A tyrosine on a helix of the target, flanked by leucines and lying beside a largely nonpolar stretch of sheet, marked the centre of the site. The target was a putative restriction endonuclease domain-containing protein from Pleomorphomonas, and the starting design was a 66-residue helical minibinder.

Target sequence: MTRLAETPMSVEEFLRWQETQEERHELVDGRPRLMTGGTRAHRLISRNVLTFLHGALRGKPGQPMDEFAVVTAAGNIRYPDVLVDCGKGQLGDHLATGPTVVIEVASPTSLTTDYLQKPRDYASVPTISTYVILNQDIMRAAVLRRAGSELVLEGEAMGRHGLVDLPEIGVRLSLADVYEGLDLKE

Starting binder sequence: MPTDSDDGELTPEDRKIAEFLYRMFVIMHPGLTAEELARAIRESYDPKYFNNAIFREALKLVKENF

In silico complex, binder last:
Amino acid sequence: MTRLAETPMSVEEFLRWQETQEERHELVDGRPRLMTGGTRAHRLISRNVLTFLHGALRGKPGQPMDEFAVVTAAGNIRYPDVLVDCGKGQLGDHLATGPTVVIEVASPTSLTTDYLQKPRDYASVPTISTYVILNQDIMRAAVLRRAGSELVLEGEAMGRHGLVDLPEIGVRLSLADVYEGLDLKE
Amino acid sequence: MPTDSDDGELTPEDRKIAEFLYRMFVIMHPGLTAEELARAIRESYDPKYFNNAIFREALKLVKENF
């Protein structure tokens, strides 16, 4: 195995290092990557999704969270905008134990990462069965579903009446709810 | 139509990735002209992470379908 020019960080090293930092980072290919703040649209969409799922999953096993880590098979650490963790975890945990659904708002400045790298990362986490990518400029969602070792593009939801089924957690996400208050075109 | 292997450098895995990338851009960026979509794909290219053959194939798909 050829070593990188720099020694890559392990998950454990990253978590210790991250505690000393004022800003949140992801761990990608052994290197910390600063997570930039989102636009107002990005933040509102994420908040709407989290709020909906919090209410919809009340009294059910899955726990929707933001700013919570997913560890991939390659040793990457991702912090999706929203995840649902159906694993049995402890309140002191820093990592998701059974993430099932991952939902992210696409960033216009990193589309290749969002469209290519992240689906592979999330596919490597066997508990993840659905990955939803939300557009922040129009009411549009791409839905990827697990097919064996991969997450495969199933299709899209669009417009105010668009729906994303999340059968593994027993809910249906309405794009009207996702984009509430953004006054976007259908 | 000629196969993608007539270049000798586009692997089957690269072609699968290019097709996925193309579909993602079409789905997530509706209403663009072929030129606008090609520009968006080119602007997303990062040689640090992805080889050029993938992006050339995705751009070829734009030309062929628009």

All structures and binding outcomes described here were computed predictions, not measurements. Each step edited the baseline, meaning the best design up to that point. Edited positions belong to the binder, and all residues numbered above 100 belong to the target.

## Step 1: positions 57 and 66

Glutamate 57 to glutamine, in the third helix, and phenylalanine 66 to arginine, at the chain's end, replaced residues with no lasting target contact. Given these edits, the binder was predicted to bind about as well as before, and the baseline stood. Neither new side chain engaged the target, which probably explains the indifference.

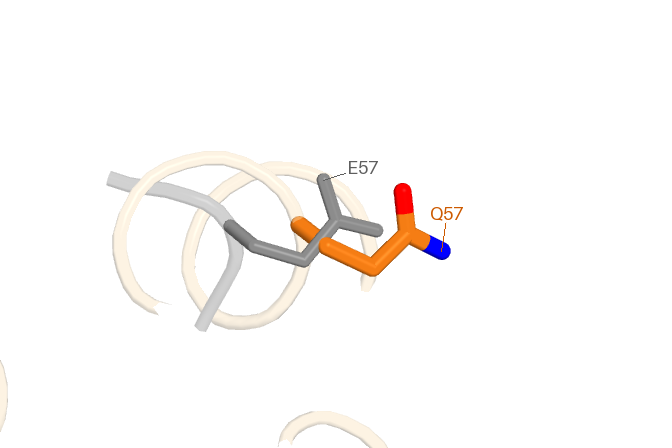
Glutamate 57 to glutamine, with the old side chain gray and the new one orange; target residues, blue in close-ups, are too distant to appear here. Only one of the repeated predictions is pictured each time, with dashes for its possible hydrogen bonds; the text follows the consensus of the predictions, so the two can differ.

## Step 2: positions 28 and 50

Methionine 28 to phenylalanine was paired with phenylalanine 50 to tryptophan. Met28, ending the first helix, nestled among Tyr115, Ile133, Leu134, Asn135, Ala141 and Ala142, while Phe50, in a loop, touched Thr112 and Leu116. The pair was predicted to be roughly neutral for binding and was not kept. Phe28 reached Arg140 but left Tyr115, and Trp50 retained only Leu116. Binder Tyr49 gained contact with Thr113, so gains may have offset losses.

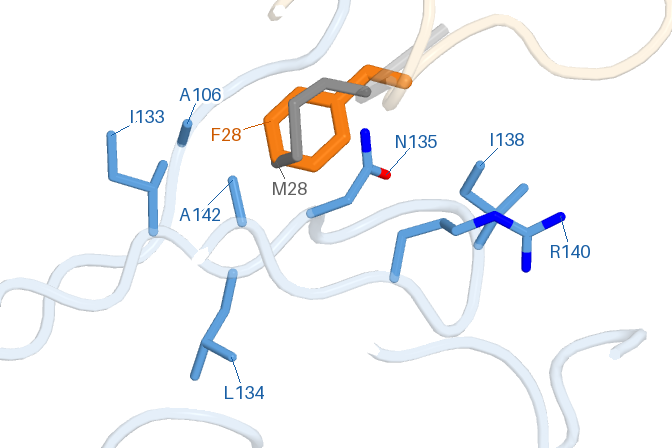
Methionine 28 to phenylalanine beside target Ile133, Asn135, Arg140 and Ala142.

## Step 3: positions 20 and 24

The first helix received phenylalanine 20 to histidine and methionine 24 to leucine. Phe20 had rested on Leu116, Leu144 and Leu153, and Met24 on Tyr115, Ala142 and Leu153. Predicted binding improved, and this variant became the baseline. His20 hydrogen-bonded to the Tyr115 backbone, while Leu24 stayed against Tyr115 and Leu153. The new bond or leucine's lower flexibility could have helped, but their effects were not separated.

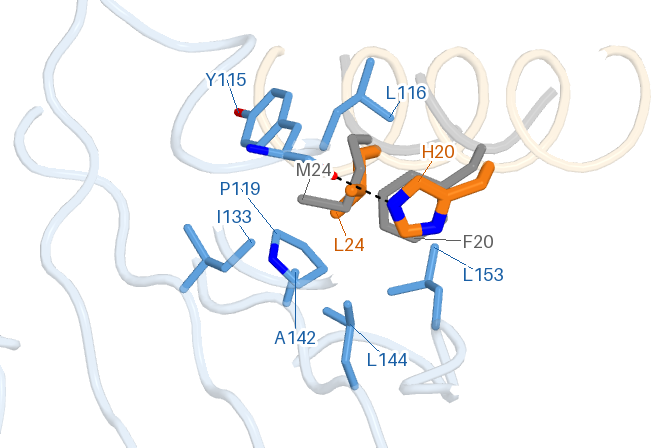
Phenylalanine 20 to histidine and methionine 24 to leucine near target Tyr115, Leu116 and Leu153.

## Step 4: positions 7 and 13

Aspartate 7 to asparagine and glutamate 13 to glutamine each removed a negative charge. Asp7, in a loop, had no stable partner, and Glu13, in the first helix, lay near the similarly charged Glu150. Carrying both, the binder was greatly impaired in predicted binding, and the edits were dropped. It docked differently, with Gln13 touching Val152 and hydrogen-bonding to the Leu151 and Leu153 backbones. Relief of repulsion may have been outweighed by a poorer overall placement.

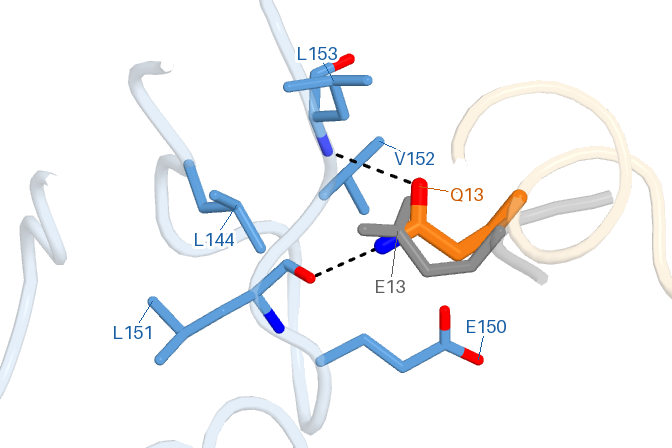
Glutamate 13 to glutamine near target Glu150, Leu151 and Leu153, with the old binder superimposed on the new pose.

## Step 5: positions 27 and 29

Isoleucine 27 to glutamine came with histidine 29 to glutamine. Ile27 had made a backbone hydrogen bond to Arg140 and touched Ala142, Leu153 and Glu156; His29, just past the first helix, touched Leu111 and hydrogen-bonded to Tyr115. The edits strongly disfavored modelled binding and were discarded. The variant could not be placed reliably, so no contacts explained the result, although glutamine plausibly suited the nonpolar surface at Leu153 poorly.

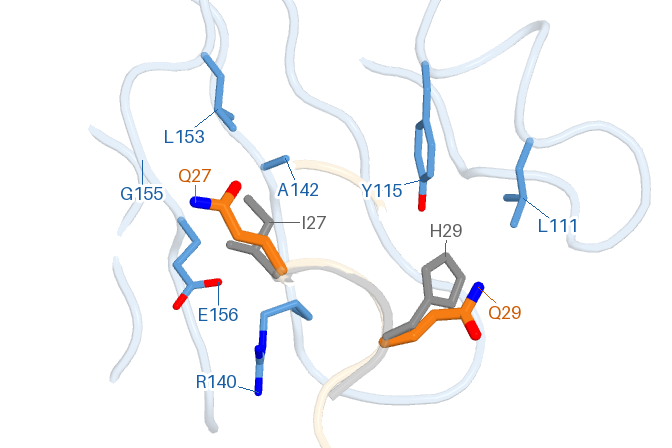
Isoleucine 27 and histidine 29 to glutamine, overlaid on the earlier pose near target Tyr115, Arg140 and Leu153.

## Step 6: positions 16 and 24

Lysine 16 to glutamine altered the first helix's salt-bridge partner for Glu150, and leucine 24 to methionine altered a contact with Tyr115 and Leu153. With these edits, predicted affinity fell, and the baseline was retained. Gln16 found no partner, while Met24 added Ala142 and binder Met28 lost Ala141. Either edit could have been costly, despite a new salt bridge between binder Lys48 and target Asp29.

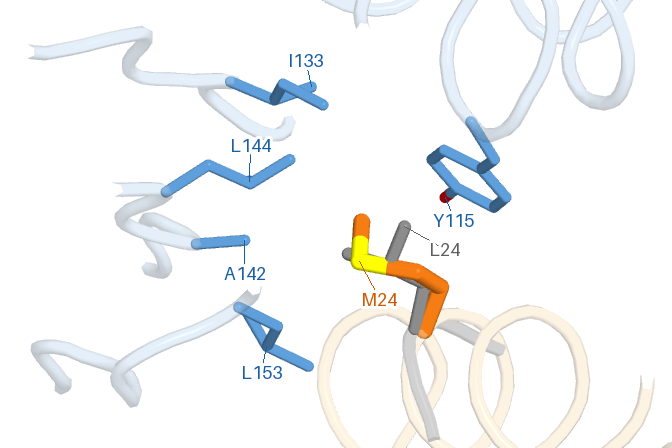
Leucine 24 to methionine among target Tyr115, Ala142 and Leu153.

## Step 7: positions 28 and 55

Methionine 28 to phenylalanine, in the pocket between Tyr115 and the sheet, accompanied phenylalanine 55 to histidine, where the third helix met Leu116. So edited, the binder was expected to bind far worse and was set aside. Phe28 exchanged Leu134 and Ala141 for Arg140, His55 disengaged, and binder Ser44 lost a hydrogen bond to Thr112. Because Phe28 was tolerated in step 2, uncovering Leu116 was a plausible cause, though the baselines differed.

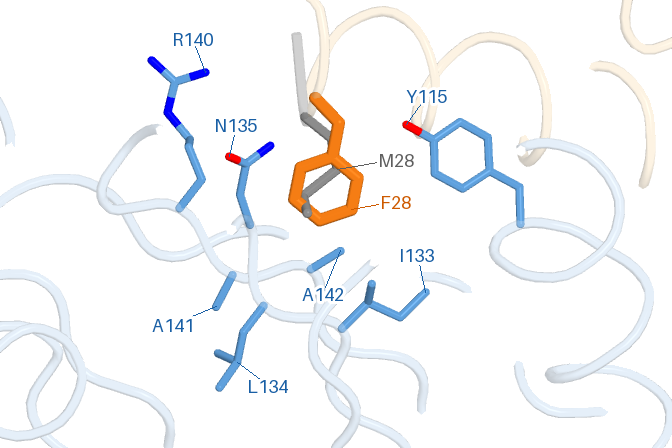
Methionine 28 to phenylalanine beside target Tyr115, Ile133 and Arg140.

## Step 8: positions 20 and 50

Histidine 20 to glutamine was combined with phenylalanine 50 to arginine. His20 had bonded to the Tyr115 backbone, and Phe50 had covered Thr112, Leu116 and Gln117. The pair was predicted to benefit binding and was carried into the baseline. Gln20 lay against Leu153 and hydrogen-bonded to its backbone, whereas Arg50 made no lasting contact. Glutamine's amide may suit the exposed backbone of that strand, although Arg50 could have contributed indirectly.

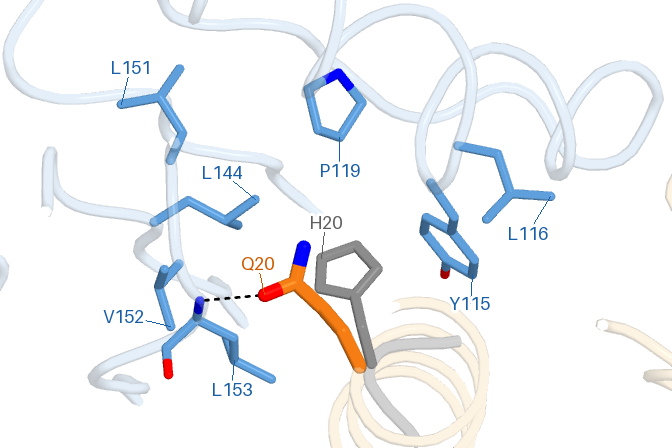
Histidine 20 to glutamine near target Tyr115, Leu144 and Leu153.

## Step 9: positions 24 and 27

Leucine 24 to glycine and isoleucine 27 to alanine shortened residues that shared Leu153 and touched Tyr115 and Glu156, respectively. Computed binding deteriorated sharply, and neither edit was kept. The binder adopted another orientation in which both residues merely grazed the region around Asn135. Loss of nonpolar bulk was the likely cause, and glycine may also have loosened the helix.

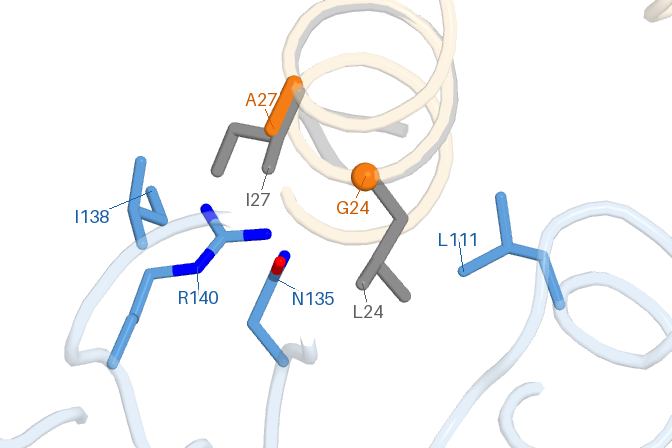
Leucine 24 to glycine and isoleucine 27 to alanine near target Asn135 and Ile138, with the old binder superimposed on the new pose.

## Step 10: positions 20 and 24

Glutamine 20 to phenylalanine and leucine 24 to methionine restored the starting residues where Gln20 had bonded to Leu153 and Leu24 had bridged Tyr115 and Leu153. Carrying them, the binder was severely impaired in modelled binding, so the baseline stood. Phe20 touched Pro119, Leu144 and Leu153, Met24 added Ala142, and binder Met28 again lost Ala141. Broader nonpolar contact apparently did not compensate for the missing hydrogen bond or altered packing.

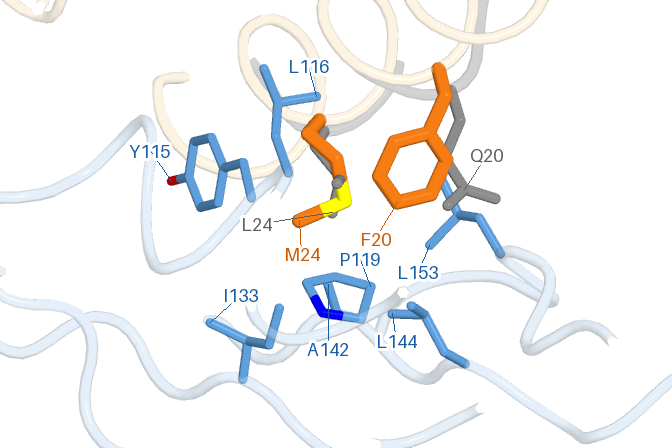
Glutamine 20 to phenylalanine and leucine 24 to methionine near target Tyr115, Pro119 and Leu153.

## Step 11: positions 29 and 51

Histidine 29 to tyrosine replaced a hydrogen-bond partner of Tyr115, and asparagine 51 to methionine replaced a third-helix residue that brushed Thr112, Leu116 and Gln117. Together they disfavored predicted binding and were not adopted. Tyr29 leaned on Leu111 and Tyr115 without the bond, Met51 reached Leu116, and binder Met28 lost Ala142. Histidine's polar interaction may have been worth more than the added packing.

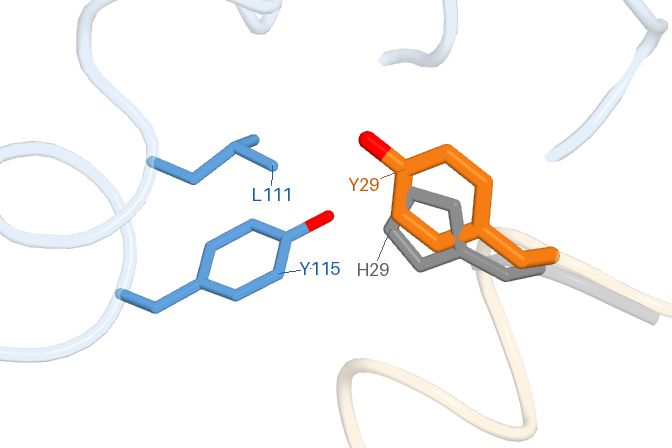
Histidine 29 to tyrosine beside target Leu111 and Tyr115.

## Step 12: positions 27 and 51

Isoleucine 27 to leucine, over Leu153 and Glu156, was joined by asparagine 51 to histidine, at the fringe near Leu116. Predicted affinity stayed about where it was, as did the baseline. Leu27 preserved the existing contacts, including the backbone bond to Arg140, and also rested on Arg140 and Ala142; His51 met Leu116. A similarly sized aliphatic residue seemed sufficient at position 27.

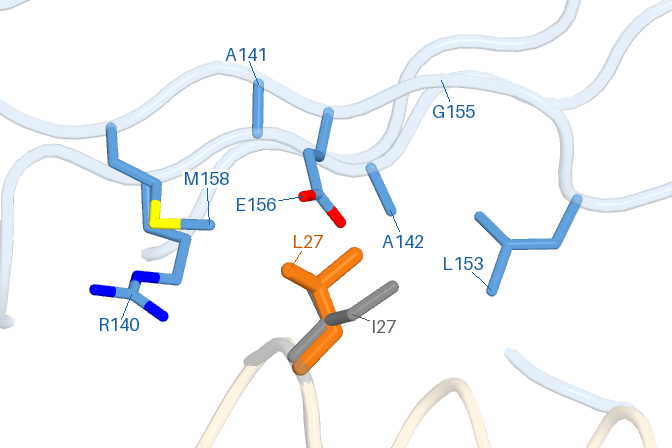
Isoleucine 27 to leucine among target Arg140, Ala142, Leu153 and Glu156.

## Step 13: positions 16 and 44

Lysine 16 to tyrosine was made with serine 44 to histidine. Lys16 had paired with Glu150, and Ser44, in the second helix, had a backbone hydrogen bond to Thr112. Given these edits, the binder was expected to bind worse, and they were dropped. Tyr16 lay on Val152, while His44 kept the bond and added Leu111. As in step 6, loss of the salt bridge was a plausible cause, though not an isolated one.

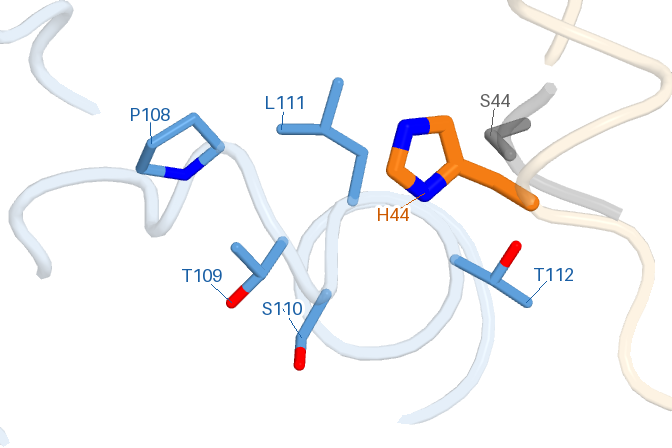
Serine 44 to histidine beside target Leu111 and Thr112.

## Step 14: positions 25 and 28

Phenylalanine 25 to leucine changed a first-helix ring touching Leu111 and Tyr115, and methionine 28 to isoleucine changed the pocket residue. The pair was predicted to be detrimental to binding and was not retained. The binder shifted, Leu25 lost Leu111, and Ile28 no longer reached Leu134 or Ala141. The shorter, branched side chains probably filled the site less completely.

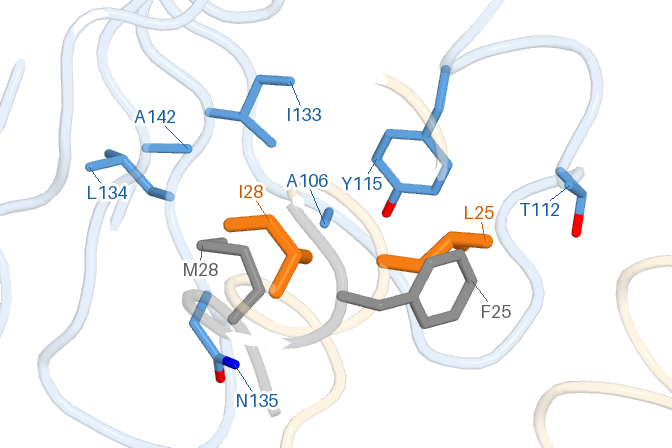
Phenylalanine 25 to leucine and methionine 28 to isoleucine near target Tyr115, Ile133 and Ala142.

## Step 15: positions 27 and 30

Isoleucine 27 to glutamine, over Leu153 and Glu156, was paired with proline 30 to glutamine, in the loop against Ile138 and Arg140. Predicted binding deteriorated greatly, leaving the baseline in place. No dependable bound arrangement emerged for inspection. The parallel with step 5 pointed to Gln27, although losing proline's rigidity may also have mattered.

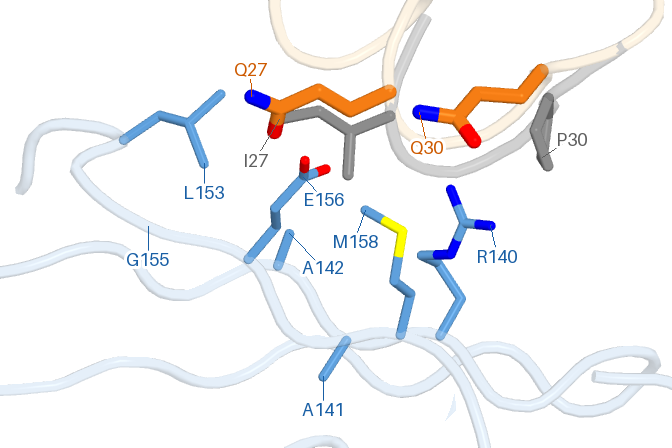
Isoleucine 27 and proline 30 to glutamine, overlaid on the earlier pose near target Arg140, Leu153 and Glu156.

## Step 16: positions 28 and 49

Methionine 28 to tyrosine, in the pocket beside Tyr115, accompanied tyrosine 49 to phenylalanine. From its loop, Tyr49 had touched Gln117 and hydrogen-bonded to target Arg33. Carrying both, the binder was heavily impaired in computed binding and was set aside. Tyr28 bonded to the Ile133 backbone but left Tyr115 and Ala142, and binder His29 lost its bond to Tyr115. Phe49 kept its neighbours without the hydrogen bond. Both pocket disruption and the missing hydroxyl could have contributed.

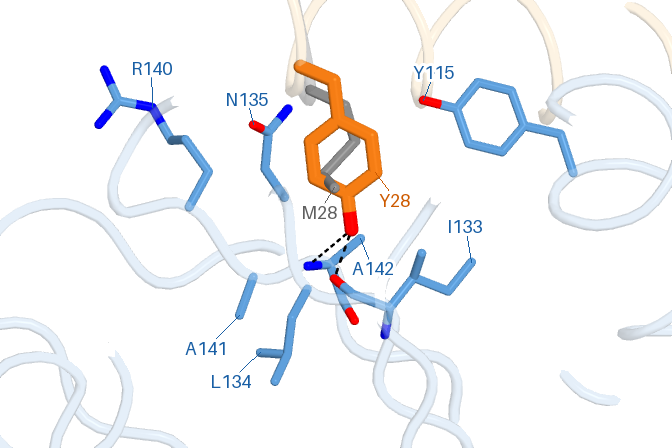
Methionine 28 to tyrosine near target Tyr115, Ile133 and Asn135.

## Step 17: positions 25 and 44

Phenylalanine 25 to alanine removed the ring against Leu111 and Tyr115, and serine 44 to alanine removed a hydroxyl beside Thr112. The edits disfavored modelled binding and were discarded. Ala25 scarcely reached the target, whereas Ala44 kept the backbone bond to Thr112, making the lost ring the likelier explanation.

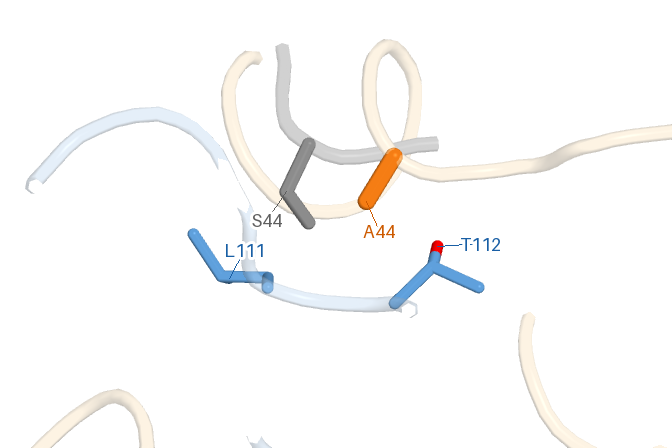
Serine 44 to alanine beside target Leu111 and Thr112.

## Step 18: positions 24 and 58

Leucine 24 to methionine, between Tyr115 and Leu153, came with alanine 58 to leucine, at a third-helix position without stable target contact. With these edits, predicted affinity fell, and the baseline was retained. Met24 added Leu144, and Leu58 stayed off the interface. Every return to Met24 had accompanied a decline, suggesting that leucine fitted better, although Leu58 might have disturbed the binder's own packing.

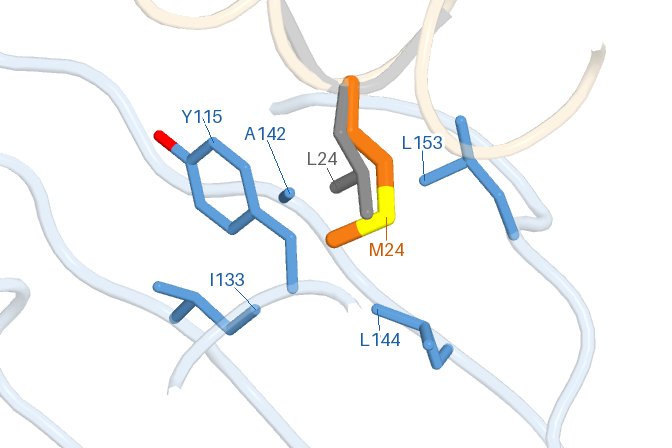
Leucine 24 to methionine among target Tyr115, Leu144 and Leu153.

## The resulting design

The best design came from step 8 and was predicted to bind far better than the start. Its net edits were phenylalanine 20 to glutamine, methionine 24 to leucine and phenylalanine 50 to arginine.

Final binder sequence: MPTDSDDGELTPEDRKIAEQLYRLFVIMHPGLTAEELARAIRESYDPKYRNNAIFREALKLVKENF

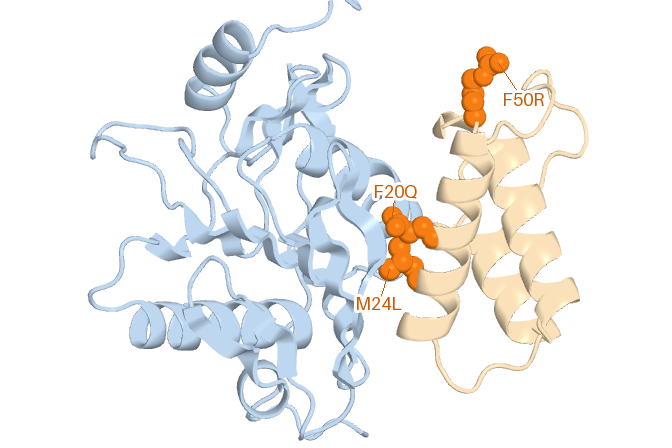
The final complex, with the target pale blue, the binder pale orange and side chains differing from the start as orange spheres.

Because edits came in pairs, preferences at single positions remained inferences. The predictions favored a helix presenting fitted nonpolar side chains to target Tyr115 and the adjoining sheet: leucine at binder position 24, phenylalanine at 25, isoleucine or leucine at 27, and flexible methionine at 28. Around this core, they favored Lys16 opposite Glu150, Gln20 at the Leu153 backbone, His29 bonded to Tyr115, Tyr49 bonded to target Arg33, and Phe55 covering Leu116.

The predictions argued against shrinking the core residues, placing glutamine at 27, returning methionine to 24, or putting isoleucine or tyrosine at 28. They also generally disfavored trading a salt bridge or hydrogen bond for extra nonpolar contact.